# Fitting a minibinder to the strands of a polygalacturonase

A phenylalanine sat at the heart of this site, on a strand of a polygalacturonase from Fagaceae, with isoleucines for neighbors and polar loops nearby. The starting design, an 87-residue minibinder, met this surface mainly through its first and seventh strands.

Target sequence: MAFFPSRTASDIHFENIIMNNVSNPILIDQGYCPNSQCSNQSPSKVKISNVSFKNIKGTSSTKEAVKLICSNGVPCQQVVVADIDLVYKGAGGSATSTSVNVKPTVSGKQNPPACTPKQ

Starting binder: DKVKVRNNVSIDVDKKEDVDAVKKLLKVYAIDKDGKEIEATLVYDKDDAKKKKLTATATLPLKVGENYQIVYTFDGKTFVQAAEVVQ

Computed backbone of the complex, before any changes:
Amino acid sequence: MAFFPSRTASDIHFENIIMNNVSNPILIDQGYCPNSQCSNQSPSKVKISNVSFKNIKGTSSTKEAVKLICSNGVPCQQVVVADIDLVYKGAGGSATSTSVNVKPTVSGKQNPPACTPKQ
Amino acid sequence: DKVKVRNNVSIDVDKKEDVDAVKKLLKVYAIDKDGKEIEATLVYDKDDAKKKKLTATATLPLKVGENYQIVYTFDGKTFVQAAEVVQ
Repeated sequence: MAFFPSRTASDIHFENIIMNNVSNPILIDQGYCPNSQCSNQSPSKVKISNVSFKNIKGTSSTKEAVKLICSNGVPCQQVVVADIDLVYKGAGGSATSTSVNVKPTVSGKQNPPACTPKQ
Repeated sequence: DKVKVRNNVSIDVDKKEDVDAVKKLLKVYAIDKDGKEIEATLVYDKDDAKKKKLTATATLPLKVGENYQIVYTFDGKTFVQAAEVVQ
């Protein structure tokens, strides 16, 4: 039996959105494993590419308003984050952005401030 | 009542015979303000295997003016989502 090579999911675009008190309003997660009850033998083999989040404003019910968690083995590529203005009104400070194993193209307004790796 | 999600989502295929297996990888849901999941109906472009990818369009029974999270999941391990207010 021949196995298909690693697959790429792509062409997902979220543009011109107003959010009202939304949980995890901007999310990529290639390692979803609730309760740590998953097999840790292999990370996701589905690569994420050509995804954009543009002109997204409003309120987030979670402090981590932008969460881009990609896998070490197949990092996300061609991710755009442009003109983001998401406010967290809960306790504990301002909204935050997290990026792992991804280097998004960041432009325009960034609230929360983008988390750009230095290297 | 049926709202077409503006996004198309694509996933690659190598061979025509893999198409049914690849279709099983993708699921699309909306989550309403109460946490209720609403499963999308998916329609695939019939020319996608020739281009070595499948493109899916999702339709959901959403109410205008309500907030929804639109979730794309692959193989049960990979999630891409953002919220959307239905206009």

Every structure and ranking here came from computer prediction, with nothing measured at the bench. Each design made one or two changes to the incumbent, the best binder so far, and was ranked against it.

## The paired strands and their flanks

The first design combined D12S and A83S. Binder D12 had touched target R7 and hydrogen-bonded to T8, while A83 lay against target M19 and V22. The pair ranked worse. S83 kept its neighbors and added a backbone hydrogen bond to target P25, but S12 retained only its backbone pairing with T8, so the cost may have arisen there.

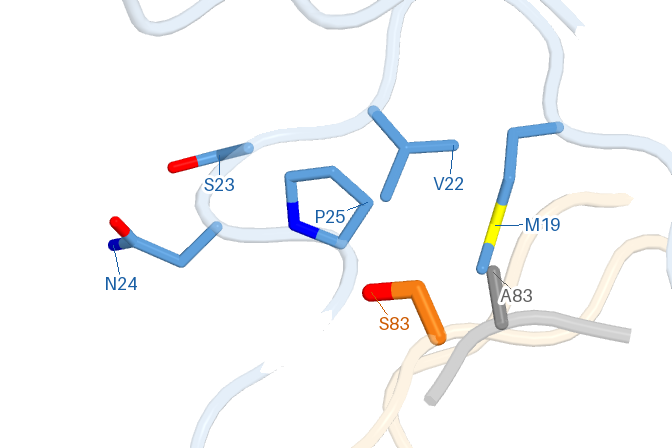
A83S beside target M19, V22 and P25, with the old side chain gray, the new one orange and target residues blue. The close-ups each come from a single predicted structure, whose polar contacts are dashed; some don't hold up in repeat predictions, and the text doesn't count them.

D14L replaced a binder loop residue that had no lasting contact with the target. It also ranked worse, and the complex could not be modelled with confidence. No lost contact at that position explained it.

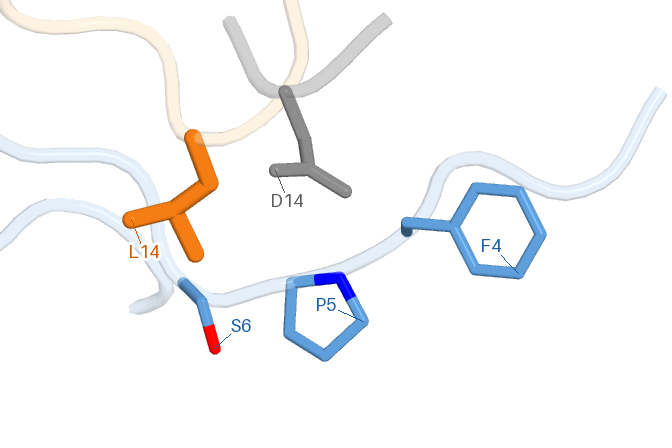
D14L near target F4, P5 and S6.

Next came V9G with A82L, at binder positions that had rested on target I12 and F14, respectively. This design ranked far worse and had no reliable placement. Glycine may have loosened the first strand, or branched leucine may have fitted poorly; the pairing left that open.

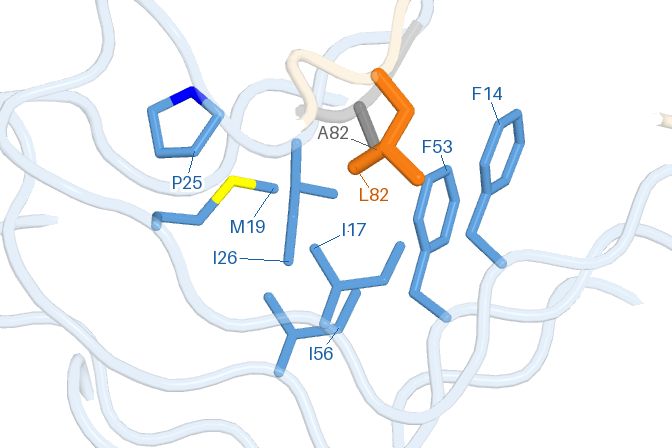
A82L among target F14, I17, I26, F53 and I56.

Q69K and A83G were tried together. Binder Q69 had touched target V22 and hydrogen-bonded to the S23 backbone, and A83 had leaned on M19 and V22. The result ranked better and became the incumbent. K69 still lay along V22 and bonded to S23, while G83 traded its side-chain contacts for a backbone bond to P25. Binder V85 also paired with target I18. Closer strand pairing may have helped, though the P25 bond had appeared with S83 too, and neither change was tested alone.

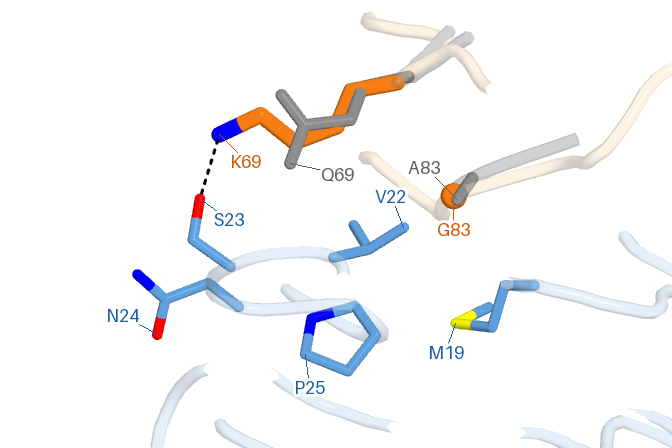
A83G and Q69K beside target M19, V22, S23 and P25.

## The seventh strand

F79I and V85N followed. Binder F79 had paired with the backbone of target D29, while V85 paired with I18 and touched both I18 and M19. Again the design ranked better, and both changes were carried forward. I79 kept the D29 bond and reached target V46 and I48, whereas N85 only grazed I17 and I18. Binder Q81 gained a bond to the target S23 backbone, though binder F74 lost some packing. Isoleucine suits strands and greasy neighbors, a plausible but unisolated source of the gain.

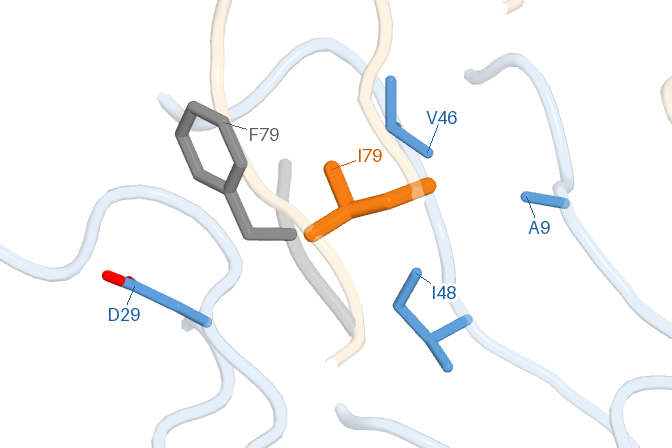
F79I with target A9, D29, V46 and I48.

The next design joined Q81D to Q87M. Binder Q81 had hydrogen-bonded to the backbones of target S23 and N24 and lain against L27; Q87 merely brushed I18. It ranked far worse. D81 stayed paired with L27 but lost the bonds to S23 and N24, and M87 found no partner. Aspartate is shorter than glutamine and lacks its hydrogen-bond donor, making it the likelier cause.

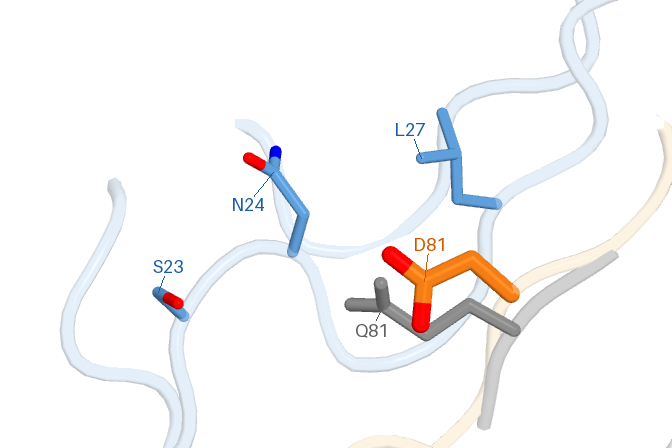
Q81D beside target S23, N24 and L27.

## Polar contacts on both sides of the site

D12R came with Y68L. Binder D12 had bonded to target R7 and T8, and Y68 had skimmed V22. Together they ranked far worse. R12 kept only the backbone pairing with T8, as serine had, and L68 made no steady contact. Placing a positive charge beside target R7 may have added to the cost.

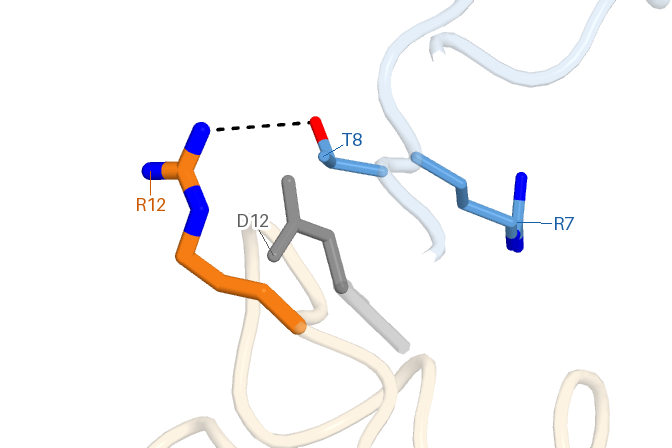
D12R next to target R7 and T8.

I11G and K50S altered a binder residue that leaned on target R7 and a loop residue that stood clear of the target. This combination ranked far worse as well. G11 formed a backbone bond with T8 but no longer packed against R7, and binder S10 lost its hold on target D11. With S50 still out of contact, a more flexible first strand was the simplest explanation.

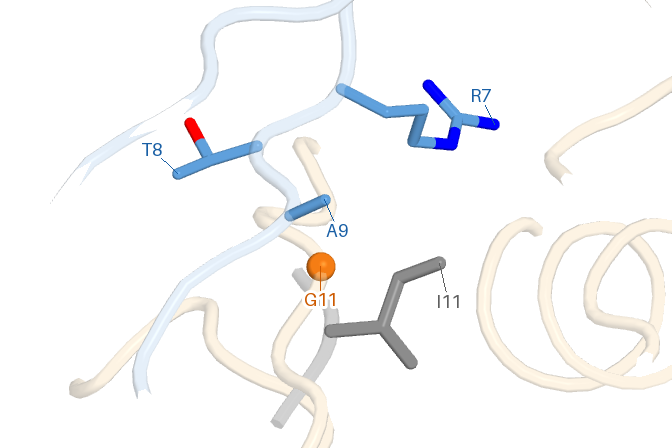
I11G alongside target R7, T8 and A9.

Q81E, on its own, revisited the glutamine that bonded to target S23 and N24. It ranked worse. E81 preserved the L27 contacts but lost both loop partners. Glutamate has nearly the same shape as glutamine, which suggested that the amide's ability to donate hydrogen bonds mattered.

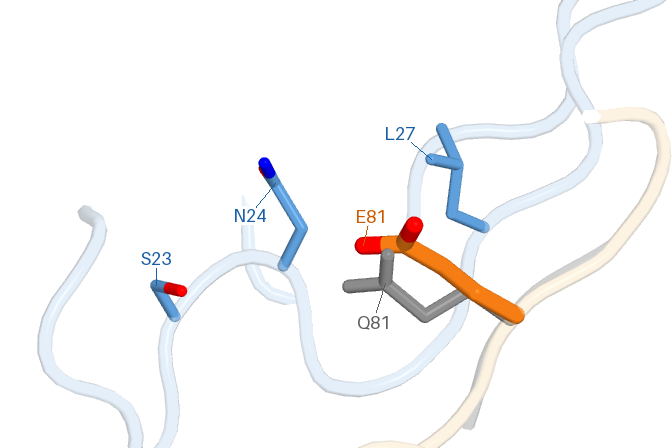
Q81E beside target S23, N24 and L27.

S10T and K53E both changed partners of target D11, which had a hydrogen bond to binder S10 and a salt bridge to K53. The ranking was about level, and the incumbent stayed. T10 kept its backbone pairing with target S10, but neither new residue held D11. Those contacts seemed dispensable, perhaps because water could replace them.

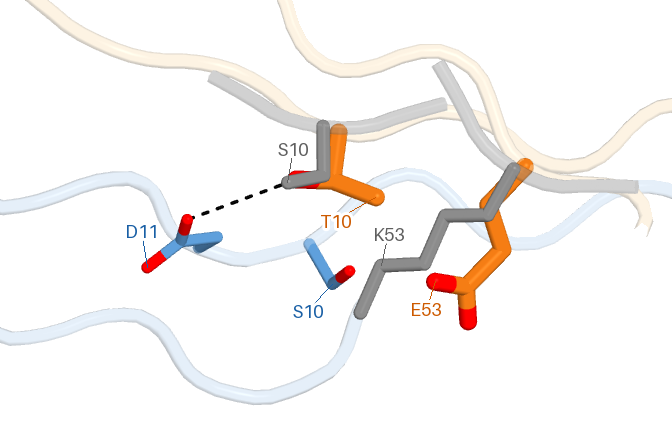
S10T and K53E near target S10 and D11.

N8Y enlarged a binder residue that only brushed target D11 and I12. The design ranked worse. Tyrosine made the same faint contacts, leaving no clear reason for the drop.

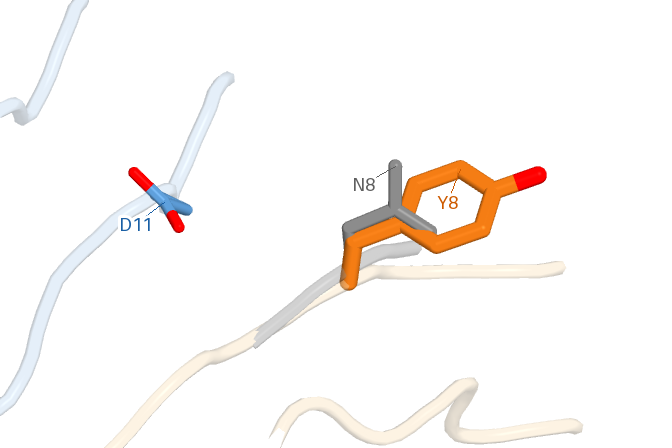
N8Y near target D11.

## The hydrophobic pocket and its rim

A82M lengthened a side chain that had touched target F14 and F53. It ranked better and took over as the incumbent. M82 kept those neighbors and also reached target I17, I26 and I56, while binder N85 formed a backbone bond with I18. Unbranched, flexible methionine probably threaded into hydrophobic space that alanine had left empty.

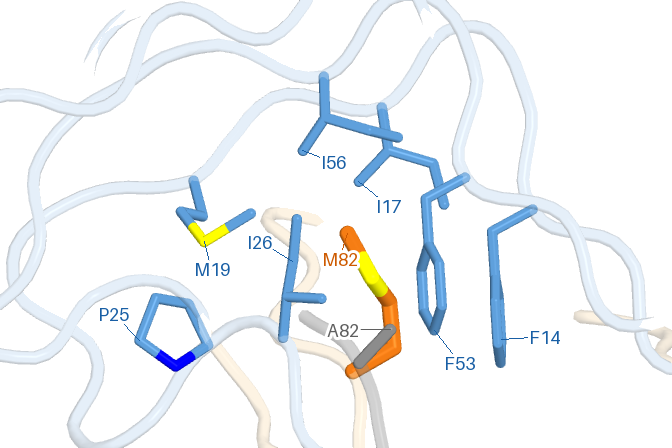
A82M among target F14, I17, I26, F53 and I56.

N67W replaced an asparagine that had bonded to the target N20 backbone and touched N20 and V22. This one ranked far worse. W67 spread over M19, N20 and V22 without the hydrogen bond, and binder K69 came off V22. The large ring apparently could not make up for the polar contact.

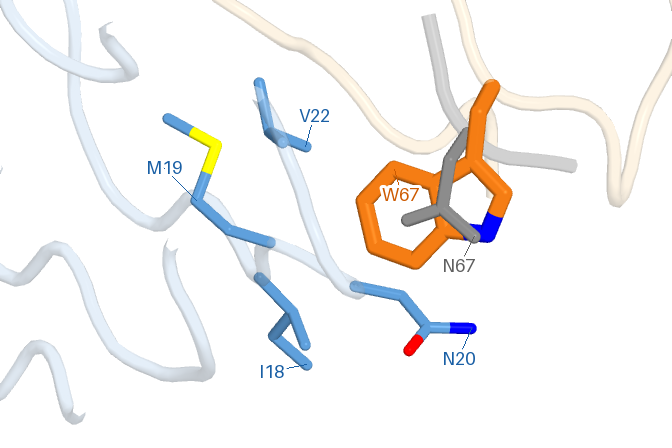
N67W beside target M19, N20 and V22.

M82F put a ring in place of the methionine that reached from target F14 to I56. It too ranked far worse. F82 touched F14, I17 and M19 but no longer I26, F53 or I56. The rigid ring probably could not enter as deeply, so shape seemed to matter as well as hydrophobicity.

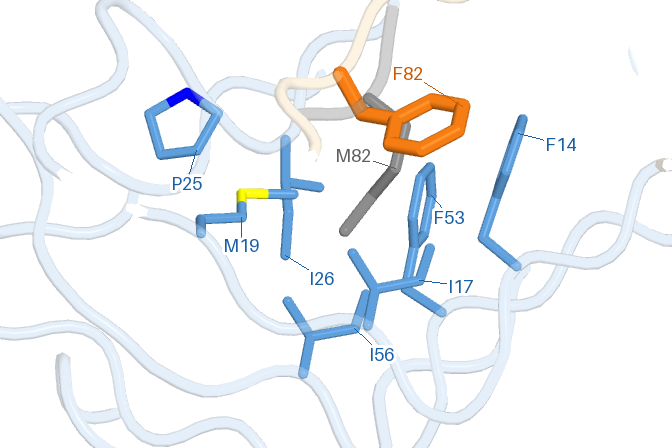
M82F with target F14, I17, M19, I26, F53 and I56.

## The outer margins

N8H was paired with K69Y. Binder N8 had grazed target D11 and I12, while K69 lay on V22 and bonded to S23. The two ranked far worse. H8 remained peripheral, and Y69 still touched V22 and bonded to S23, now at its backbone. Binder Q81 lost its own S23 bond, however, and I79 its pairing with target D29. Tyrosine may have crowded the loop, though H8 could have contributed.

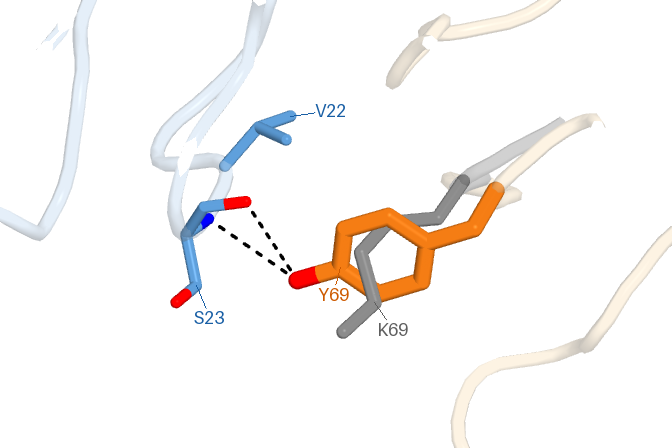
K69Y against target V22 and S23.

V13Q changed a binder loop residue in only glancing contact with target R7. The ranking was far worse. Q13 found no stable partner, and neighboring D12 lost contacts with target R7 and T8. Valine may have been holding that stretch of the binder in position.

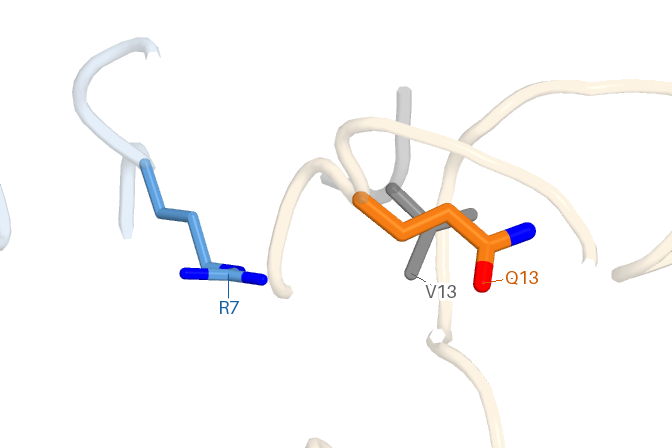
V13Q near target R7.

Q81I swapped the amide that bonded to target S23 and N24 for a hydrocarbon. It ranked far worse. I81 lay against L27 and Y32, but the loop bonds vanished and the binder shifted on the target. Like the two acids, isoleucine had no side-chain donor to offer.

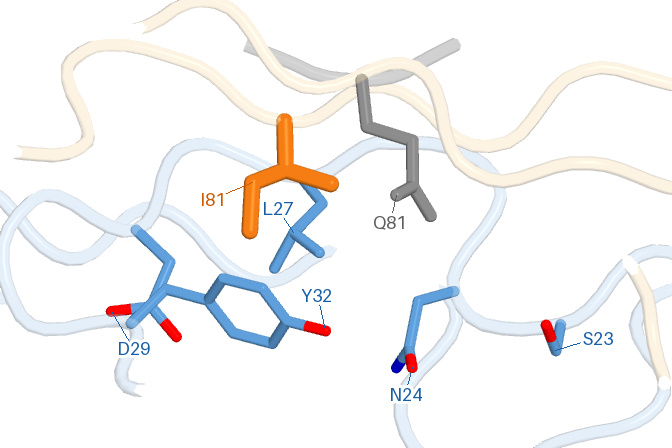
Q81I with target S23, N24, L27 and Y32.

## What this target wants

The best design overall was the one that added A82M to Q69K, A83G, F79I and V85N. It ranked far better than the start, with a confidently predicted interface.

Final binder: DKVKVRNNVSIDVDKKEDVDAVKKLLKVYAIDKDGKEIEATLVYDKDDAKKKKLTATATLPLKVGENYKIVYTFDGKTIVQMGENVQ

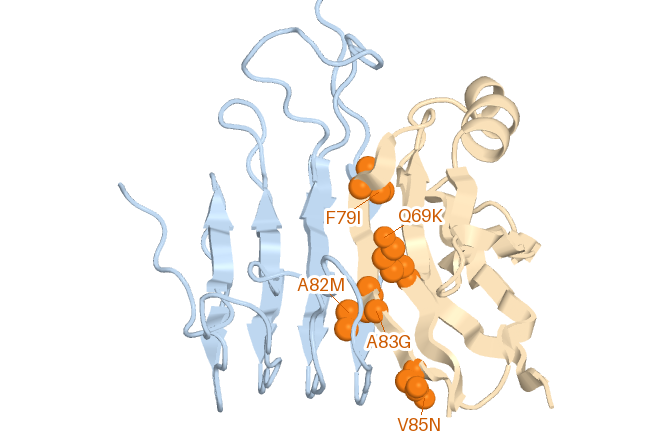
The final complex, with the target pale blue, the binder pale orange and changed side chains as orange spheres.

The predictions favored a binder that paired backbones along both sides of the site: positions 10 and 12 with target S10 and T8, and positions 79, 81, 83 and 85 with target D29, L27, P25 and I18. Between them, binder position 82 did best with a long, flexible methionine in the pocket around target F14.

At the target's N20 to N24 loop, the models favored hydrogen-bonding amides at binder positions 67 and 81. K69 with G83, and I79 with N85, were favored as pairs. Near target R7, the predictions supported keeping binder I11, D12 and V13, while side-chain bonds to target D11 looked optional.

The changes to avoid, on these predictions, were glycine in the binder's first strand, aromatic rings at positions 8, 67, 69 and 82, acids or isoleucine at 81, and leucine at 14. The evidence against the glycines and the ring at 69 came only from paired changes and was less certain.